# Mutations in a nanobody designed against a RutC family protein

Target, a RutC family protein from leotiomyceta: MPALKKVEVITDGAPAPLPFYSQGVKVGDMVYVSGSLGIDPSTGKFVEGTVADRTTQILKNISNILEAAGTSLHNAVKLNVFLTDMENFSILNEAYEKFFTQGVRPIRTCVAVKQLPFGTDVEIEASAHL

Starting nanobody, numbered sequentially along the chain: QVKLEESGGGSVQAGGSLRLSCAASGHTSNALASGWFRQVPGKEREGVARILKRNDVAWYADSVRDRFTISQDNAKNTVYLQMNSLKLEDTAIYYCTLQLLSTNPSEYFDTVWGQGTQVTVSS

In silico complex, binder last:
């Protein structure tokens, strides 16, 4: 069998990646999306408001990366959710559920961590199939 | 402090070409992307083109796709906009931008703007 190759996924619809990581990568039938933050890709600023507002922006950013890869959130397989405070679990879920309303929902892990980059309060990474 | 200086603007007849340049001075080692915006007086600025520093991947507004080409020479800290098949609606002030990883802990990037260079397309 030929060796699998990584294909970089890049879109203007998500924050520009740092020099040492990719927004997304395709390998075989799968797309993997880097941990995404609630940053408006056009301004570089975190969306104001609650965890719900930042979760909405995160899932938009992930959706844009998946669309650029030729798939969508409908084909998400796994989401890993990182909060800094589990008291935000229900607020997170209010925004999250609006993106997964049909078909087989993706599997999910949600945990609390000590800190997230830039002092934000939610980060999500995802994988999807083509 | 990073400063951007545009050049290459001017007047040209419709169908003609111009090449804009934007030289960056200062510390640019944390630069993520360069870009061009334009503004017609009385309207909001619009993005024209953007290019990633690390791999030259570029994006274009639909209105300029296939006519404009963004490129860069990272050794010279310079980004270019080649504008071909110019139309009357391309008349605007063109601004160079540089996106830098922010040192503000609550921001992902800061945007530095040039002073702008006028492009005028006549029939």
């Amino acid at each position: 069998m030929p060796a699998l190759k990584k294909v970089e996924v890049i879109t203007d619809g998500a924050p520009a990646p740092l020099p040492f990581y990719s927004q997304g990568v395709k390998v075989g039938d799968m797309v993997y999306v880097s941990g995404s933050l609630g940053i408006d890709p056009s301004t570089g600023k975190f969306v104001e408001g609650t965890v719900a507002d930042r979760t909405t922006q995160i899932l938009k950013n992930i959706s844009n990366i998946l669309e650029a890869a030729g798939t969508s959130l409908h084909n998400a397989v796994k989401l890993n959710v990182f909060l800094t405070d589990m008291e935000n679990f229900s607020i997170l879920n209010e925004a999250y559920e609006k993106f997964f309303t049909q078909g087989v929902r993706p599997i999910r892990t949600c945990v609390a961590v000590k800190q997230l980059p830039f002092g934000t309060d939610v980060e999500i990474e995802a994988s999807a199939h083509l | 402090q990073v400063k951007l200086e545009e050049s290459g603007g001017g007047s040209v007849q419709a169908g003609g070409s111009l090449r804009l340049s934007c030289a960056a001075s200062g510390h640019t080692s944390n630069a993520l992307a360069s870009g061009w915006f334009r503004q017609v007086p009385g309207k909001e600025r619009e993005g024209v083109a953007r290019i990633l520093k690390r791999n030259d991947v570029a994006w274009y507004a639909d209105s300029v796709r296939d006519r404009f080409t963004i490129s860069q020479d990272n050794a010279k800290n310079t980004v270019y906009l080649q504008m071909n098949s110019l139309k009357l609606e391309d008349t605007a002030i063109y601004y160079c931008t540089l996106q830098l990883l922010s040192t503000n802990p609550s921001e992902y990037f800061d945007t530095v703007w040039g002073q702008g260079t006028q492009v005028t397309v006549s029939s």

All structures and effects described here are computed predictions of the binding interface, not measurements.

## p.Thr111Ile

The CDR3 mutation p.Thr111Ile is predicted to bind better than the starting design. Threonine has no lasting contact with the target, whereas isoleucine rests against target Ser42 and Thr43, so the larger nonpolar side chain probably adds useful packing. Elsewhere, binder Arg50 gains hydrogen bonds to the target backbone, while binder Tyr108 and Phe109 each give up some contact. This variant becomes the reference, the best design so far, on which further mutations are made.

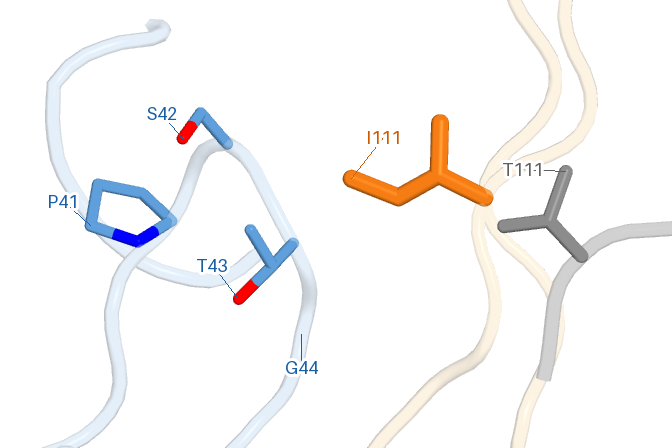
Binder p.Thr111Ile beside target Pro41, Ser42, Thr43 and Gly44, with the old side chain in gray, the new one in orange and target residues in blue. In every panel, a dashed line is a polar contact in that particular model; the text follows the consensus of the predictions, so the two can differ.

## p.Ala58Phe, p.Pro105Val and p.Phe109Asn

Together, p.Ala58Phe in CDR2 and p.Pro105Val and p.Phe109Asn in CDR3 are predicted to be very harmful, and no reliable complex emerges. In the reference, binder Ala58 and Pro105 only graze target Ile10 and Phe118, respectively, while binder Phe109 lies against target Pro15, Pro41 and Gly44. Losing that aromatic ring is a plausible cause, but the three effects cannot be separated.

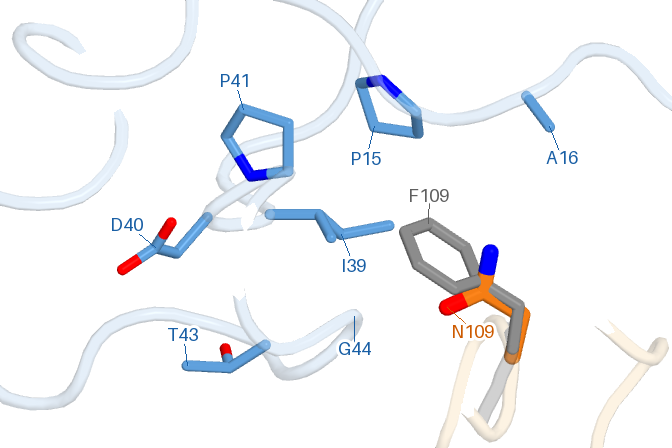
Binder p.Phe109Asn with target Pro15, Ile39, Pro41, Thr43 and Gly44.

## p.Ser106Gly

Predicted affinity is essentially unchanged by p.Ser106Gly in CDR3. Both serine and glycine make only marginal contact with target Phe46 and Phe118, suggesting that the hydroxyl contributes little. The reference keeps Ser106.

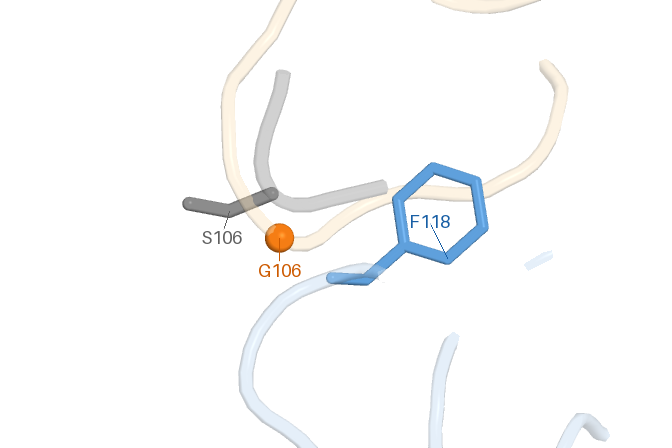
Binder p.Ser106Gly near target Phe118.

## p.Tyr108His

The CDR3 mutation p.Tyr108His is predicted to be harmless but brings no gain. Histidine preserves the tyrosine's packing against target Leu18, Ile39 and Phe118. It loses the contact with target Pro15 and the hydrogen bonds to target Tyr21 and the backbone of Ala16 and Leu18. A ring on this hydrophobic patch may therefore matter more than those bonds, although new contacts from binder Gln99, Phe109 and Ile111 could compensate. Tyr108 stays.

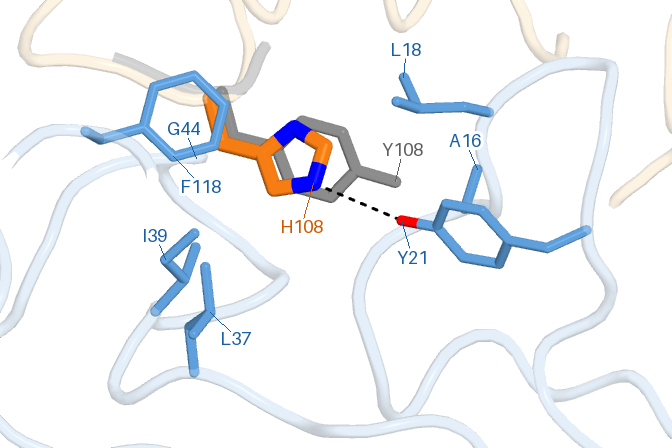
Binder p.Tyr108His among target Ala16, Leu18, Tyr21, Ile39 and Phe118.

## p.Trp59Tyr

Computed binding goes down sharply with p.Trp59Tyr in CDR2, and the variant cannot be placed on the target with confidence. The tryptophan spans target Ile10, Thr11 and Asp12. Tyrosine is also aromatic, but its smaller ring probably cannot cover this stretch as the broad indole does. Trp59 is retained.

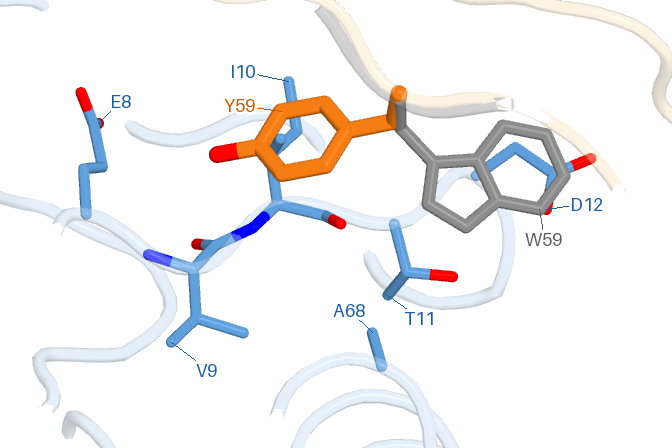
Binder p.Trp59Tyr, overlaid on the earlier design's pose, with target Ile10, Thr11 and Asp12.

## p.Val57Ala

The CDR2 mutation p.Val57Ala is computed to be favorable. Valine presses against target Glu8 and Ile10, whereas alanine hardly reaches them. Removing a branched side chain may relieve crowding, but the contacts alone do not explain the gain. Ala57 joins Ile111 in the reference.

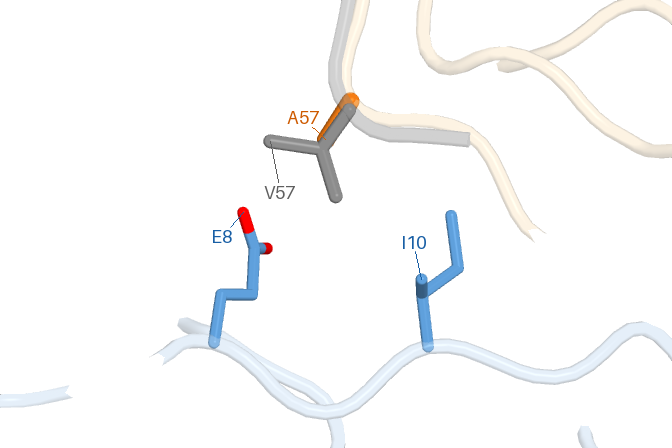
Binder p.Val57Ala beside target Glu8 and Ile10.

## p.Ser106Gly with Ala57 present

On the updated reference, p.Ser106Gly again leaves computed binding about level. The position remains at the fringe of target Phe46 and Phe118, and binder Tyr108 loses its hydrogen bond to the target Leu18 backbone at no evident cost. The mutation is not adopted here.

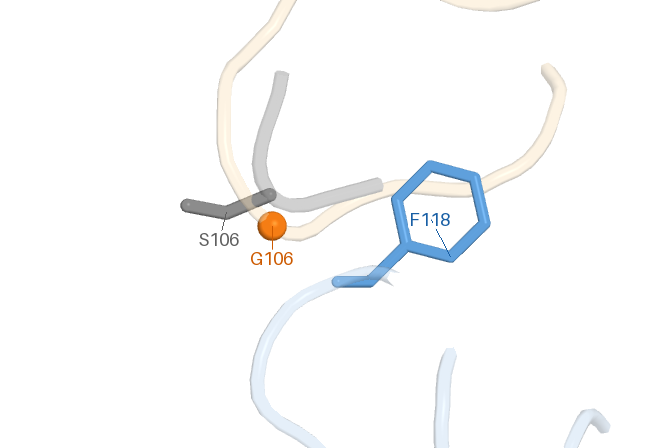
Binder p.Ser106Gly and nearby target Phe118.

## p.Arg50Trp, p.Gln99Leu and p.Pro105Val

The variant combining p.Arg50Trp in CDR2 with p.Gln99Leu and p.Pro105Val in CDR3 is predicted to bind far worse and has no dependable pose. In the reference, binder Arg50 lies along target Ile10, Thr11, Asp12 and Ala16 and hydrogen-bonds to the backbone of Thr11 and Ala14. Binder Gln99 bonds to the target Ala16 backbone, while binder Pro105 just brushes target Phe118. The more hydrophobic replacements at 50 and 99 may leave the target backbone without partners, and losing the proline may loosen CDR3, but no single cause is isolated.

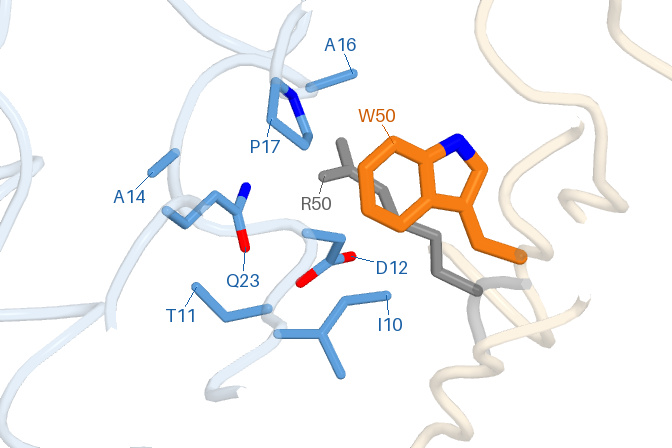
Binder p.Arg50Trp with target Ile10, Thr11, Asp12, Ala14 and Ala16.

## p.Glu107Tyr

Predicted affinity falls with p.Glu107Tyr in CDR3. Both side chains lie against target Lys45, but tyrosine lacks the complementary negative charge. Neighboring binder Tyr108 also loses its hydrogen bonds to the backbone of target Ala16 and Leu18, which suggests that this version of the loop shifts to accommodate the ring. The reference is unchanged.

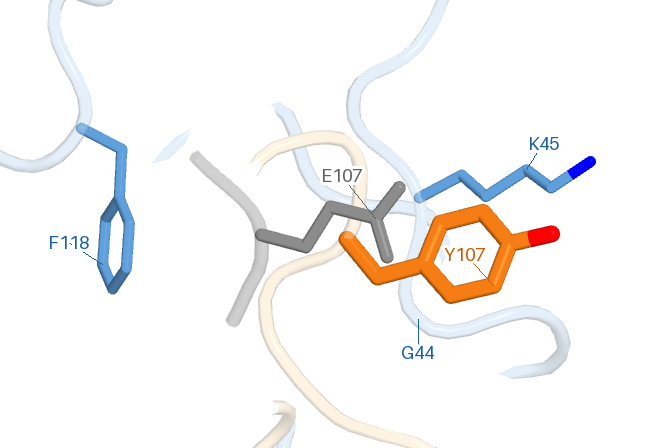
Binder p.Glu107Tyr beside target Gly44, Lys45 and Phe118.

## p.Gln99Lys

The CDR3 mutation p.Gln99Lys is computed to be unfavorable. Glutamine hydrogen-bonds to the target Ala16 backbone, whereas lysine only skims target Ala16 and Pro41. Binder Arg50 also loses its bond to the target Ala14 backbone and some packing, so a positive charge at 99 may disturb the nearby arginine. Gln99 is kept.

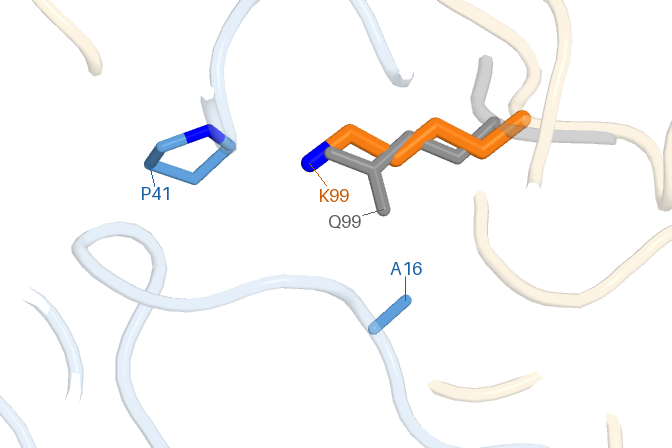
Binder p.Gln99Lys near target Ala16 and Pro41.

## p.Thr103Ser

The CDR3 mutation p.Thr103Ser is predicted to be harmless. Neither residue has a persistent contact with the target, which probably explains why removing a methyl group makes no appreciable difference. The reference keeps Thr103.

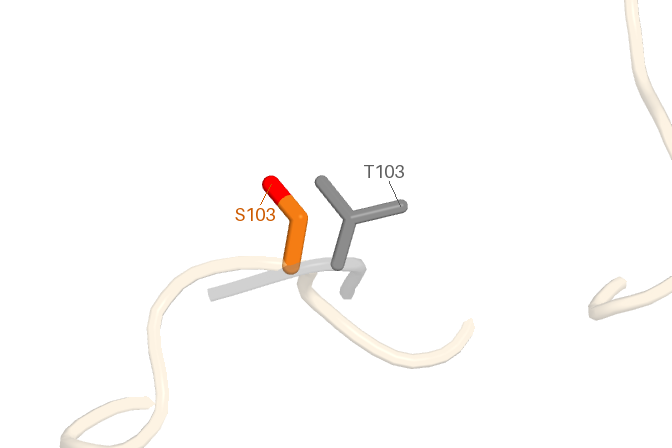
Binder p.Thr103Ser, with no target residue close enough to draw.

## p.Lys53Ser, p.Ser106Gly and p.Glu107Tyr

With p.Lys53Ser in CDR2 and p.Ser106Gly and p.Glu107Tyr in CDR3, predicted affinity rises greatly. Binder position 53 has no stable target contact before or after. Binder Gly106 now forms a main-chain hydrogen bond with target Phe46, and binder Tyr107 takes the glutamate's place against target Lys45. Binder Tyr108 regains a main-chain bond with target Gly44, binder Arg50 a salt bridge to target Asp12, and binder Leu101 its packing on target Leu18.

Individually, p.Ser106Gly is neutral and p.Glu107Tyr unfavorable in the predictions. Glycine's flexibility may let the loop accommodate the tyrosine while pairing with the target backbone, though a contribution from Ser53 cannot be excluded. All three mutations enter the reference.

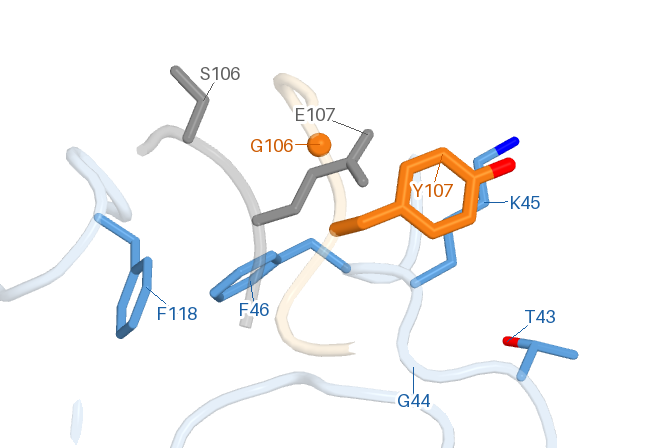
Binder p.Glu107Tyr and p.Ser106Gly with target Gly44, Lys45, Phe46 and Phe118.

## p.Tyr107Gly

The mutation p.Tyr107Gly is predicted to be very harmful. Tyrosine leans on target Lys45, while glycine scarcely meets target Gly44 or Lys45. Binder Tyr108 loses its bonds to the backbone of target Ala16 and Leu18, and binder Arg50 loses its salt bridge. The missing side chain probably costs packing, and consecutive glycines may make the loop too flexible. Tyr107 remains.

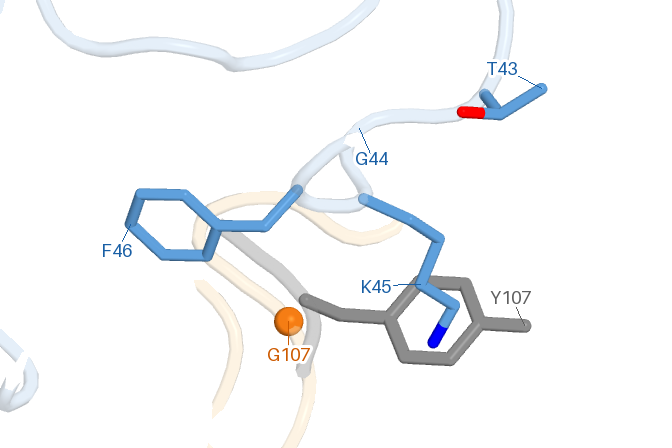
Binder p.Tyr107Gly alongside target Thr43, Gly44, Lys45 and Phe46.

## p.Leu32Phe, p.Arg54Thr and p.Leu101Ser

Combining p.Leu32Phe in CDR1, p.Arg54Thr in CDR2 and p.Leu101Ser in CDR3 is computed to be strongly unfavorable. Binder Phe32 extends the leucine's contact with target Leu18 to Ala16, Pro17 and Pro19. Binder Thr54 still touches target Pro19 but lacks the arginine's salt bridge to target Glu8 and its hydrogen bonds to the backbone of Pro19 and Tyr21. Binder Ser101 and Tyr108 both lose packing against target Leu18. These losses appear to outweigh the added contact, although no mutation is tested alone. None is kept.

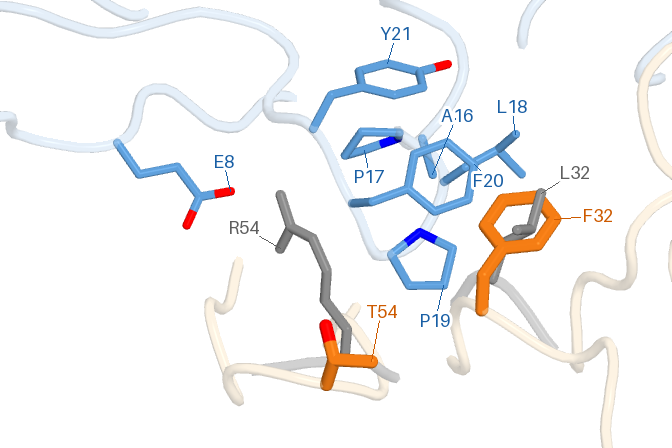
Binder p.Leu32Phe and p.Arg54Thr with target Glu8 and the stretch from Ala16 to Tyr21.

## p.Phe109Lys

Predicted affinity falls steeply with p.Phe109Lys, and the complex no longer has a trustworthy pose. Binder Phe109 sits against target Thr43 and Gly44 and shares a main-chain hydrogen bond with Gly44. A flexible, charged lysine is probably a poor substitute for a flat ring on this uncharged surface. Phe109 stays.

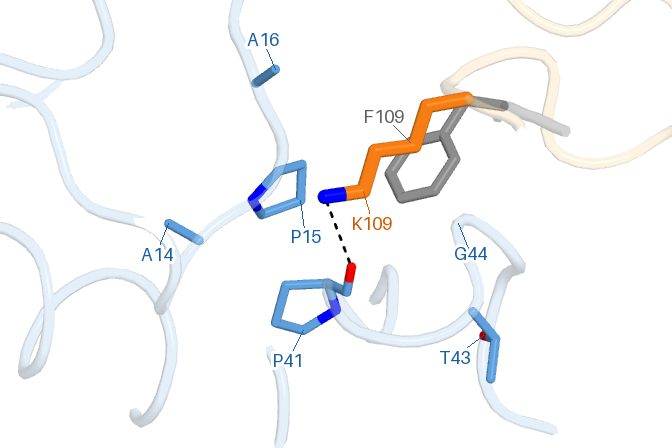
Binder p.Phe109Lys with target Pro15, Pro41, Thr43 and Gly44.

## p.Leu32Ile, p.Tyr108Arg and p.Ile111Thr

The variant with p.Leu32Ile, p.Tyr108Arg and p.Ile111Thr is predicted to bind much worse, with no credible binding orientation. In the reference, binder Leu32 contacts target Leu18, binder Tyr108 nestles among target Pro15, Leu18, Ile39 and Phe118, and binder Ile111 meets target Thr43. Arginine would bring a charge into a hydrophobic patch, and Thr111 reverses an earlier predicted gain. Both may contribute, but their shares are unknown. The variant is discarded.

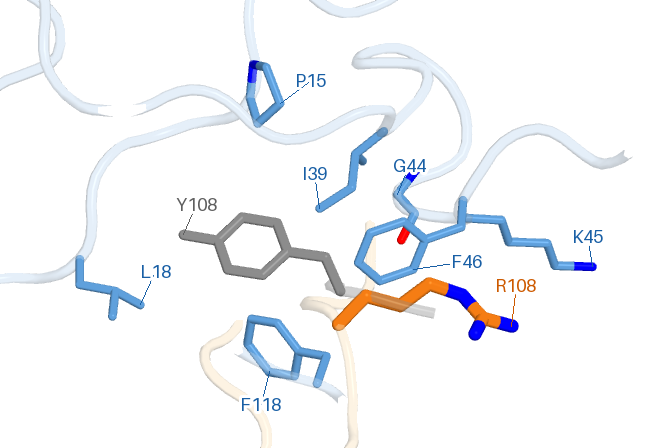
Binder p.Tyr108Arg among target Pro15, Leu18, Ile39, Phe46 and Phe118.

## p.Tyr107Met

Computed binding holds steady with p.Tyr107Met. Methionine lies against target Lys45 as tyrosine does. With Gly106 present, position 107 appears to need enough side chain to meet the lysine, but not necessarily a ring. The reference keeps Tyr107.

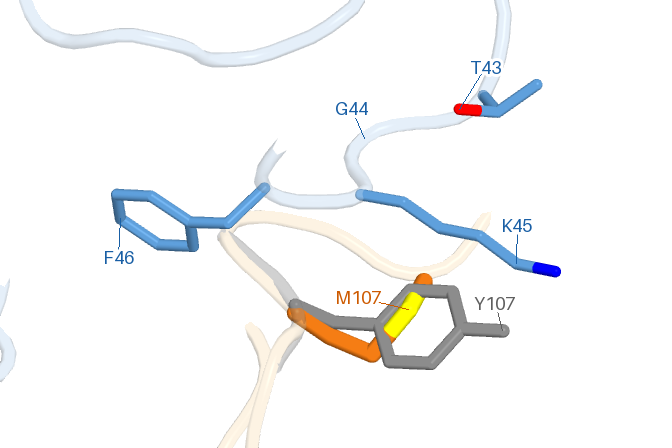
Binder p.Tyr107Met beside target Thr43, Gly44, Lys45 and Phe46.

## p.Leu52Glu, p.Gly106Asp and p.Phe109Asn

Computed binding goes down drastically when p.Leu52Glu in CDR2 accompanies p.Gly106Asp and p.Phe109Asn, and the pose becomes uncertain. Glutamate replaces a leucine that rests on nonpolar target Ile10 and Pro17. Aspartate may restrict the backbone geometry that lets binder Gly106 bond to target Phe46, and asparagine removes the ring from target Thr43 and Gly44. The result agrees with the other replacements of Phe109 but cannot be assigned to that mutation alone. The reference stands.

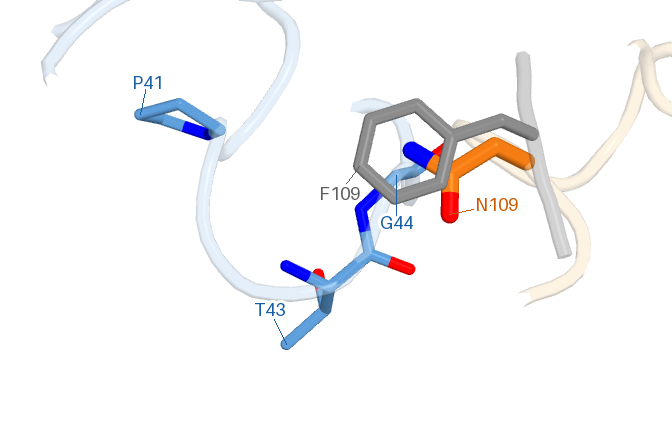
Binder p.Phe109Asn, overlaid on the earlier design's pose, with target Pro41, Thr43 and Gly44.

## The resulting design

The best design overall carries p.Lys53Ser, p.Val57Ala, p.Ser106Gly, p.Glu107Tyr and p.Ile111 in place of Thr111. It is predicted to bind far better than the starting nanobody, with a confidently modelled interface.

Its sequence is: QVKLEESGGGSVQAGGSLRLSCAASGHTSNALASGWFRQVPGKEREGVARILSRNDAAWYADSVRDRFTISQDNAKNTVYLQMNSLKLEDTAIYYCTLQLLSTNPGYYFDIVWGQGTQVTVSS

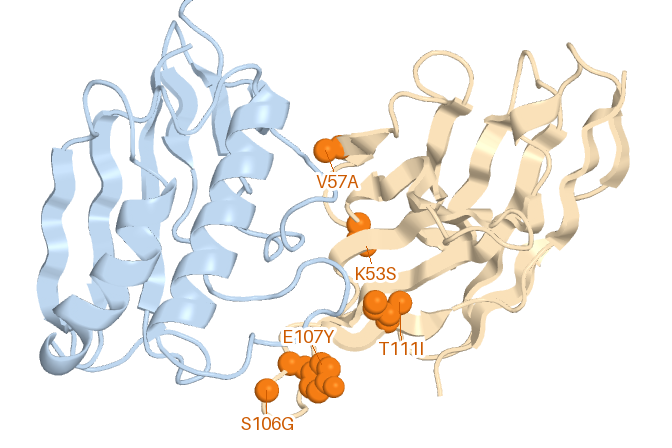
The final complex, with the target in pale blue, the binder in pale orange and side chains that differ from the start as orange spheres.

## What the predictions favor

Along target Glu8 to Asp12, the predictions favor a broad tryptophan at binder position 59 and alanine over valine at 57. Binder Arg50 and Arg54 pair with target Asp12 and Glu8, respectively, Asn55 hydrogen-bonds to Glu8, and Leu52 covers Ile10 and Pro17. These four positions are supported by contacts or combined mutations rather than isolated tests, as are binder Leu32 and Leu101 against target Leu18.

In CDR3, the predictions favor a ring at 108, tyrosine or histidine, against target Leu18, Ile39 and Phe118. Phenylalanine at 109 and isoleucine at 111 suit the target loop around Thr43 and Gly44. Glycine at 106 pairs with the target Phe46 backbone when accompanied by a substantial side chain at 107, tyrosine or methionine, against target Lys45. This arrangement is favored as a set, together with Ser53.

The changes to avoid are shrinking binder Trp59, stripping the side chain from 107, introducing Tyr107 without its accompanying mutations, and placing lysine at 99 or 109. Every variant that puts a charged or small polar residue in place of binder Leu52, Leu101, Tyr108 or Phe109 is also predicted to bind far worse, so these positions are best kept nonpolar or aromatic.